Scientist: A protein surface that mixes greasy and charged side chains poses a problem: a binder has to cover the first kind without cutting the second off from water or a partner. Here that surface belongs to a PII-uridylyltransferase/glutamine-synthetase adenylyltransferase domain-containing protein from Cellvibrionales, and the binder is a nanobody.

The target sequence is: MRARMRSELTAQKDNATRFDLKRDPGGIVDIEFVVQFLVLAHADEFPSLTKWSDVIRLLEALGQKLLISPADASALSEAYLAYRGAIHVLTLEGLGPRVSDAAYSSQREQVRRVAESLLPGL

The starting nanobody is: QVQLQESGGGLVQAGGSLRLSCAASGYTFSIGLVGWYRQAPGKEREFVAAISRSGGTLYADSVKGRFTISRDNAKNTVYLQMNSLKPEDTAVYYCAAHLRRGLPKLYWGQGTQVTVSS

Predicted complex (target, then binder):
Amino acid sequence: MRARMRSELTAQKDNATRFDLKRDPGGIVDIEFVVQFLVLAHADEFPSLTKWSDVIRLLEALGQKLLISPADASALSEAYLAYRGAIHVLTLEGLGPRVSDAAYSSQREQVRRVAESLLPGL
Amino acid sequence: QVQLQESGGGLVQAGGSLRLSCAASGYTFSIGLVGWYRQAPGKEREFVAAISRSGGTLYADSVKGRFTISRDNAKNTVYLQMNSLKPEDTAVYYCAAHLRRGLPKLYWGQGTQVTVSS
Repeated sequence: MRARMRSELTAQKDNATRFDLKRDPGGIVDIEFVVQFLVLAHADEFPSLTKWSDVIRLLEALGQKLLISPADASALSEAYLAYRGAIHVLTLEGLGPRVSDAAYSSQREQVRRVAESLLPGL
Repeated sequence: QVQLQESGGGLVQAGGSLRLSCAASGYTFSIGLVGWYRQAPGKEREFVAAISRSGGTLYADSVKGRFTISRDNAKNTVYLQMNSLKPEDTAVYYCAAHLRRGLPKLYWGQGTQVTVSS
């Protein structure tokens, strides 16, 4: 587990083929966007949503209130934790928040699908 | 029926300012969440800022500190003050309102062009 995770984190040197865990589509910023948007959209009905600043607790609450599906809440939570864990390891090794463009493909797709539901196509 | 109408777009030099307005008209109703989105040529529409009925705000990182969203509920209008504009801010800006509780769904205006020259 740790050795495999480290190999995936110390990605190919080709910058054009890297995934930025924070800012690229499917990354942390998208998860935080979904959470903050849903909290803002529903705080009138569920004022308790404004008490929390922790992304994981907010995803749990949003799923429990069915403001997103519980499966999507779980998927975003797992992706968020995985990305934060990966960034922590990269930081300890003096590296930026970029990994192989093949890494986290399933998590990235799940996050992108949920995030796109808030931005309907033209 | 409800209509959203953006105004205030135009051409401005880098470093300049613009103020966008989004007015709702038609049947009287409470506007809940209102947001601004933008779309540059060849790119996907992206979130800019949102304001809730109670005045809570949310900003994209790319505009935080430069843009301010506000609302005047008596006029049923939301504003986006855009300062320190950059060429990267060039886009069609859309206002959108979330009019239903439960599932997130946004109702869009027609858009207003903002062009920032260097």

Colleague: Every structure and outcome here is computed, and none comes from a binding measurement. Numbering runs sequentially along each chain, with no antibody scheme.

Scientist: What does Y59R do in the nanobody's CDR2 loop?

Colleague: Predicted binding is reduced. An aromatic ring gives way to a flexible, positive side chain, but neither the start nor the mutant is placed reliably on the target, so no contacts explain the loss.

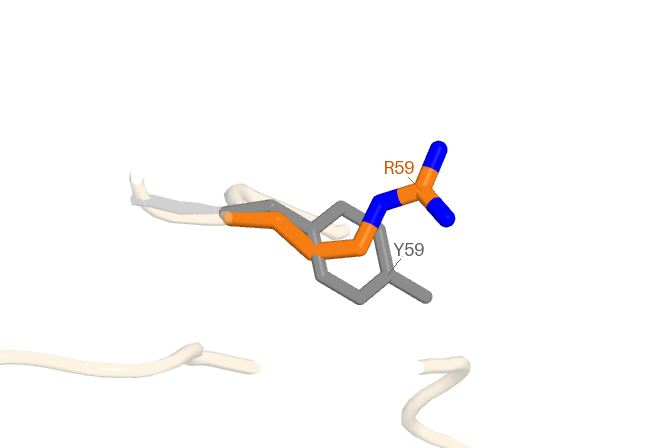
Y59R, with the old binder overlaid on the new pose, the old side chain gray and the new orange; target residues, blue in close-ups, are too distant to draw. Throughout, dashed lines are the polar contacts of just the one model drawn; the discussion ignores those that don't recur across predictions.

Scientist: And I51Y, in the same loop?

Colleague: It gives weaker predicted binding than the start. Tyrosine adds bulk and a hydroxyl, but how either version meets the target is uncertain.

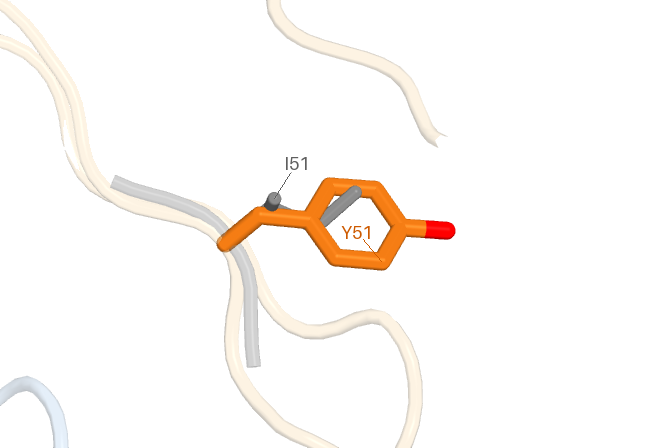
I51Y, with the old binder overlaid on the new pose and no target residue near enough to draw.

Scientist: What about L103N in CDR3?

Colleague: Predicted binding is weaker. A hydrophobic side chain becomes a polar amide, with no dependable interface to interpret.

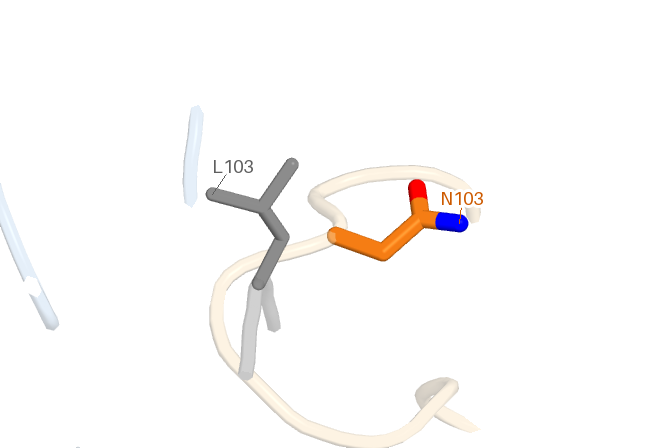
L103N, with no target residue within drawing range.

Scientist: Next door, how does P104W fare?

Colleague: It reduces predicted binding. Tryptophan removes proline's backbone constraint and adds a large ring, but the docking is too doubtful to say whether either matters.

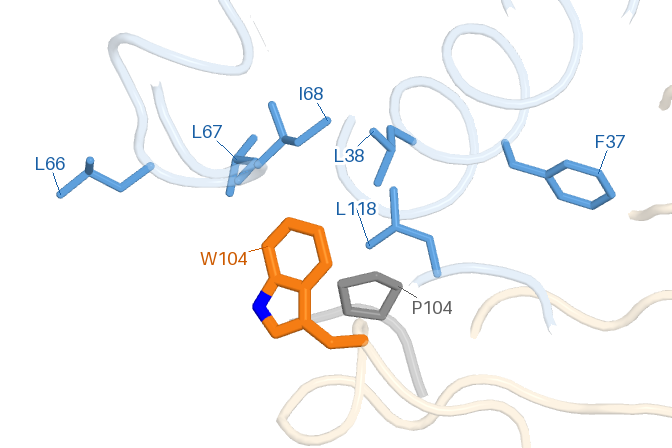
P104W with target F37, L38, L66, L67, I68 and L118.

Scientist: What happens with L33A in CDR1?

Colleague: Predicted binding falls. Alanine trims the leucine to a methyl group, and the nanobody still has no settled position.

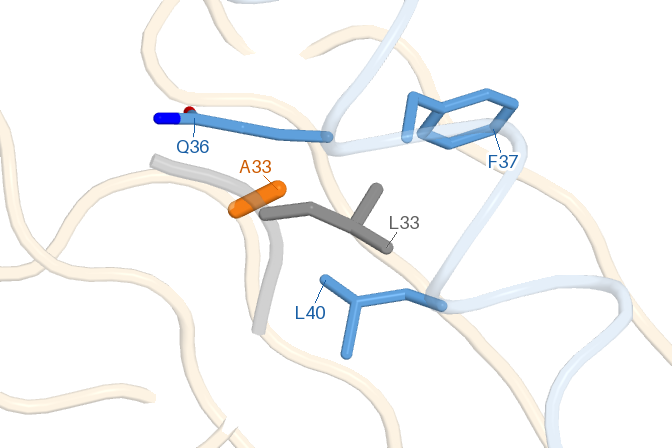
L33A with target Q36, F37 and L40, the old binder overlaid on the new pose.

Scientist: And L106V in CDR3?

Colleague: This mutant is predicted to bind more weakly than the start. Valine is shorter and branches nearer the backbone, though no trustworthy contacts connect that to the result.

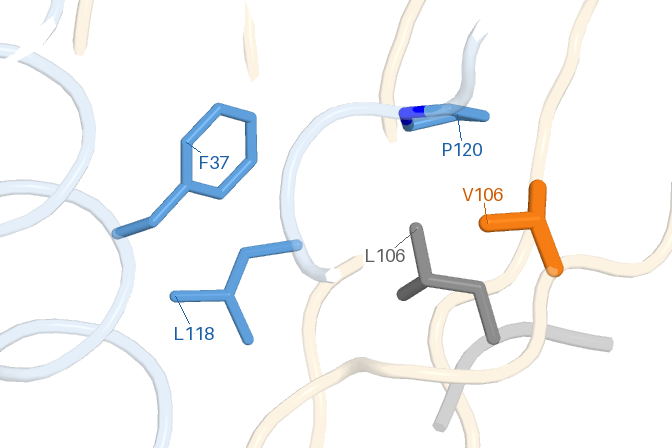
L106V with target F37, L118 and P120.

Scientist: What does S52G do in CDR2?

Colleague: Predicted binding is reduced. Glycine drops a hydroxyl and allows more backbone freedom, but the complex remains too uncertain to show a cause.

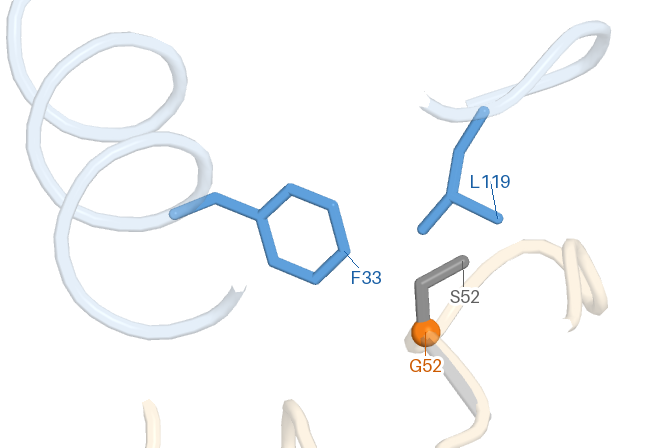
S52G with target F33 and L119, the old binder overlaid on the new pose.

Scientist: How about R101W in CDR3?

Colleague: That weakens predicted binding. Trading a positive charge for a broad aromatic face leaves the placement unresolved.

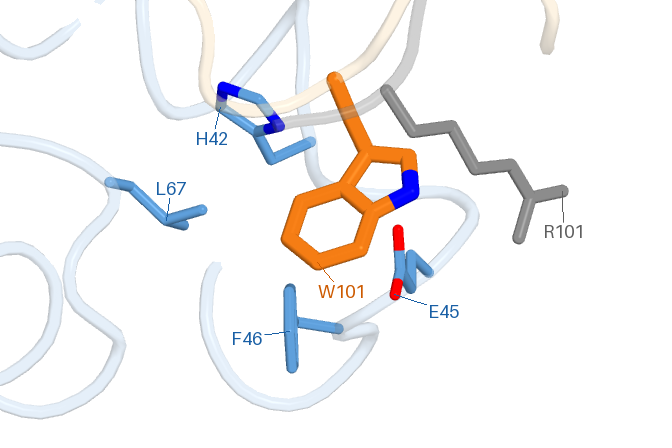
R101W with target H42, E45, F46 and L67.

Scientist: Suppose CDR2 and CDR3 change together, as S54R/H98Y?

Colleague: Predicted binding is weaker, so the start remains the incumbent. One substitution adds a charge and the other enlarges a ring. Their effects can't be separated here, and there is no credible interface to consult.

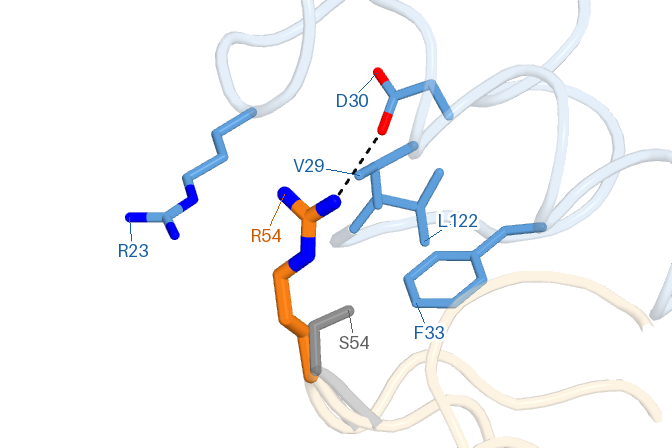
S54R with target R23, V29, D30, F33 and L122, the old binder overlaid on the new pose.

Scientist: What about G32K/L103P, in CDR1 and CDR3?

Colleague: Predicted binding is improved, and the nanobody now takes a well-defined position. Where glycine offers no side chain, binder K32 rests against target A41 and H42 and forms salt bridges with target D44 and E45. Lysine suits this helical stretch because its hydrocarbon stem can pack while its charged tip reaches the acids.

Binder P103 makes no consistent contact, though it might help by stiffening CDR3. Neither substitution is tested alone, so the credit belongs to the pair, and both carry forward in the new incumbent.

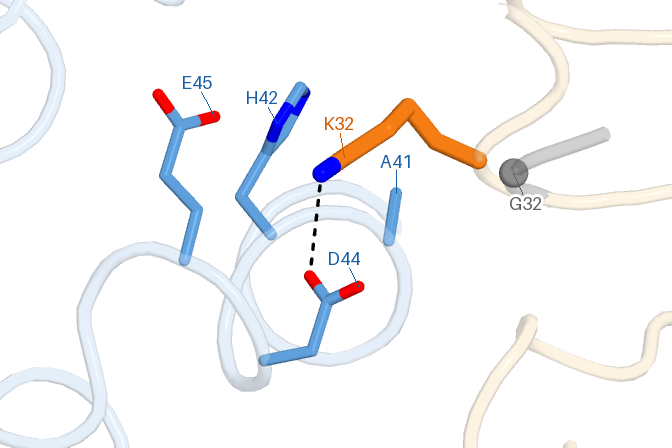
G32K with target A41, H42, D44 and E45, the old binder overlaid on the new pose.

Scientist: On that background, what does H98Y do by itself?

Colleague: Predicted binding is much stronger, and this mutant becomes the incumbent. The CDR3 histidine lies against target F37 and hydrogen-bonds to target H42. Tyrosine keeps both interactions and extends the packing to target L38, A41, H42 and L118. The longer side chain probably fills a mostly hydrophobic hollow while still giving H42 a polar partner.

The same substitution is part of the unfavorable S54R/H98Y. Its benefit may depend on G32K/L103P, or S54R may mask it.

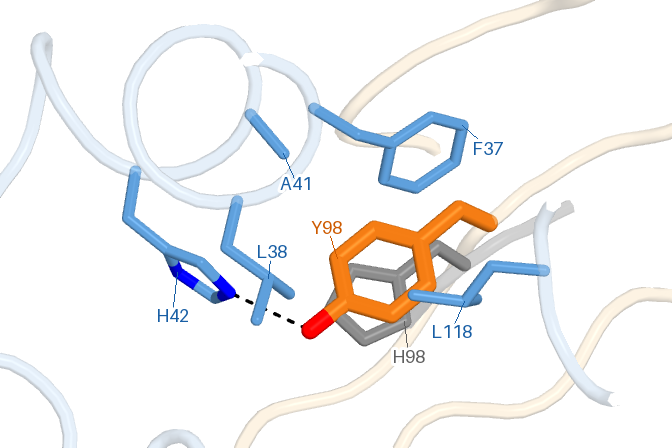
H98Y with target F37, L38, A41, H42 and L118.

Scientist: Farther along CDR3, what comes of G102I?

Colleague: It improves predicted binding and is kept. The glycine has no lasting contact, whereas isoleucine settles against L66 and S69 in a target loop. Binder R100 also gains a salt bridge to target E45. The benefit could come from covering the target leucine, from restraining CDR3 so that the arginine meets the acid, or from both.

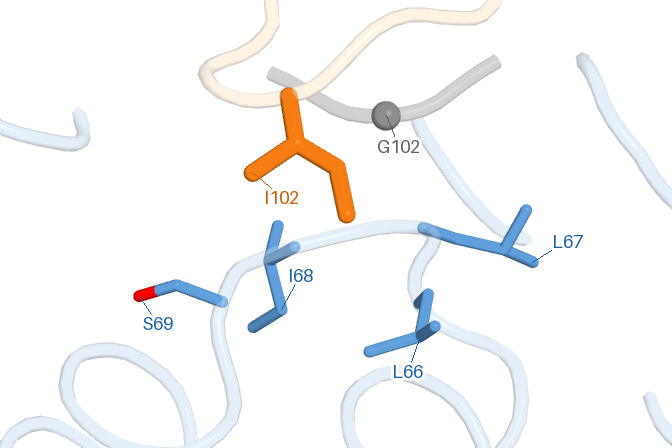
G102I with target L66, L67, I68 and S69.

Scientist: How does Y59R behave in this incumbent?

Colleague: Predicted binding is essentially unchanged. Tyrosine and arginine each only graze target F33, so this CDR2 position seems peripheral to the present interface, although the same substitution is unfavorable in the starting design. The incumbent keeps Y59.

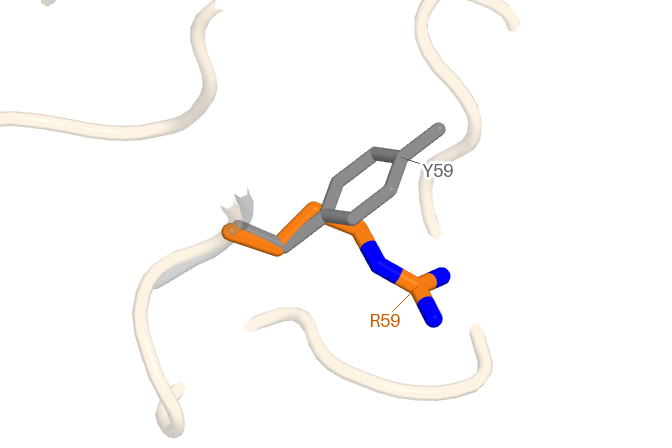
Y59R, with no target residue close enough to appear.

Scientist: And L33Y in CDR1?

Colleague: Predicted binding is sharply reduced. In the incumbent, binder L33 nestles against target F37, L40 and A41, a hydrophobic helix face. With tyrosine, the nanobody can no longer be placed reliably. The rigid ring and its hydroxyl may not fit there. Since alanine also does worse, albeit in the starting design, I infer a preference for a medium-sized aliphatic side chain. L33 stays.

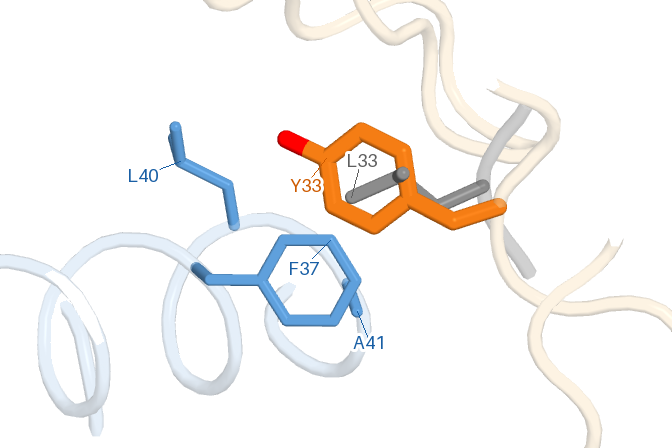
L33Y with target F37, L40 and A41.

Scientist: What is the effect of K32M/G56E, across CDR1 and CDR2?

Colleague: The pair weakens predicted binding and is dropped. Methionine keeps the contact with target A41 but lacks lysine's packing against target H42 and its salt bridge to target E45. Binder E56 leans on target L40, which the glycine only brushes. Losing the charge pair is a plausible cause, but the added glutamate could carry its own cost, and this mutant doesn't distinguish the two.

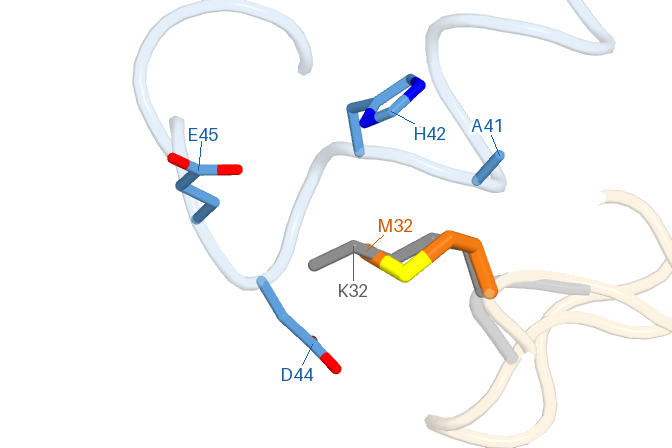
K32M with target A41, H42, D44 and E45.

Scientist: What does L106V do on the current background?

Colleague: Predicted binding is reduced, as it is in the starting design. Binder L106 sits against target L118, while valine only skims target F37, S117 and L118. Binder P104 picks up packing against target L38, apparently too little to compensate. Leucine's extra reach seems to matter, and the incumbent retains it.

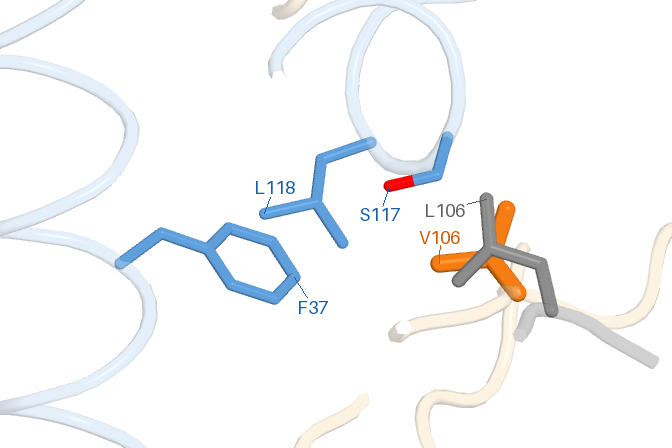
L106V with target F37, S117 and L118.

Scientist: And G56P/Y98D, in CDR2 and CDR3?

Colleague: Predicted binding is far weaker, and the complex loses its defined arrangement. Aspartate replaces the ring that packs among target F37, L38, A41, H42 and L118 and hydrogen-bonds to H42. A short, charged group would be costly to bury there. But proline could also distort CDR2, even though binder G56 hardly meets target L40, so neither substitution takes the blame alone. The incumbent stands.

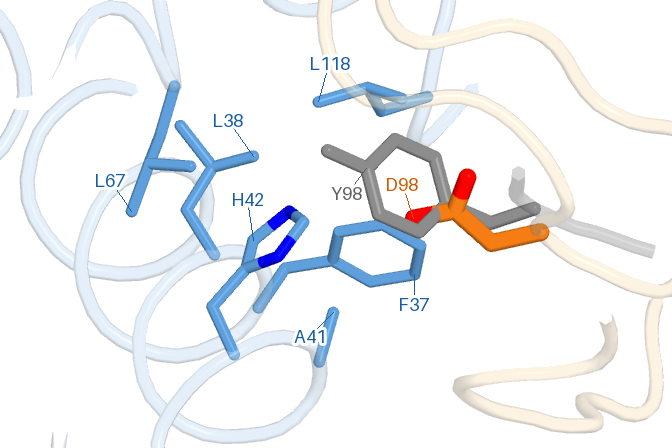
Y98D with target F37, L38, A41, H42, L67 and L118.

Scientist: Which design comes out best overall?

Colleague: The one carrying G32K/H98Y/G102I/L103P. Its predicted binding is much stronger than the start's, and its modelled interface is confident, though whether it really binds is unknown.

Its sequence is: QVQLQESGGGLVQAGGSLRLSCAASGYTFSIKLVGWYRQAPGKEREFVAAISRSGGTLYADSVKGRFTISRDNAKNTVYLQMNSLKPEDTAVYYCAAYLRRIPPKLYWGQGTQVTVSS

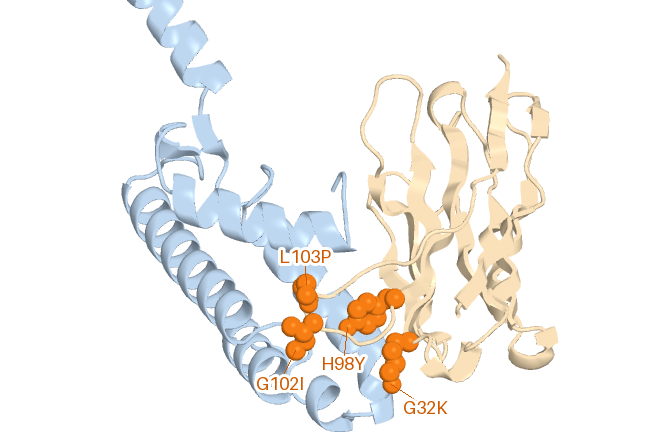
The whole final complex, with the target pale blue, the binder pale orange and the side chains that differ from the start as orange spheres.

Scientist: So what does this target want from a binder?

Colleague: The predictions favor a closely fitted hydrophobic center with positive charges along its acidic edge. At the center, they favor tyrosine at binder position 98, packing around target F37 and hydrogen-bonding to target H42. Leucines flank it, with binder L33 on the helix face and binder L106 on target L118. Binder I102 extends the packing to target L66 and S69.

At the edge, binder K32 and R100 pair with target E45, and binder R53 pairs with target D44, which K32 no longer bridges in the final design. Binder P103 is best kept alongside K32, since their predicted gain is seen only together.

Other modelled contacts are present without being shown to be optimal. Binder L58 covers target F33, Q36 and F37, binder S52 meets target L40, and binder P104 rests on target I68 and L118. The nanobody's framework residues Y37, E46 and F47 hold the target's tail from L118 to L122, through packing and hydrogen bonds to its backbone.

The predictions argue against alanine or tyrosine at binder position 33 and against shortening binder L106 to valine. Less certainly, because the evidence comes from paired substitutions, they disfavor removing the positive charge at binder position 32 or putting an acid in place of binder Y98.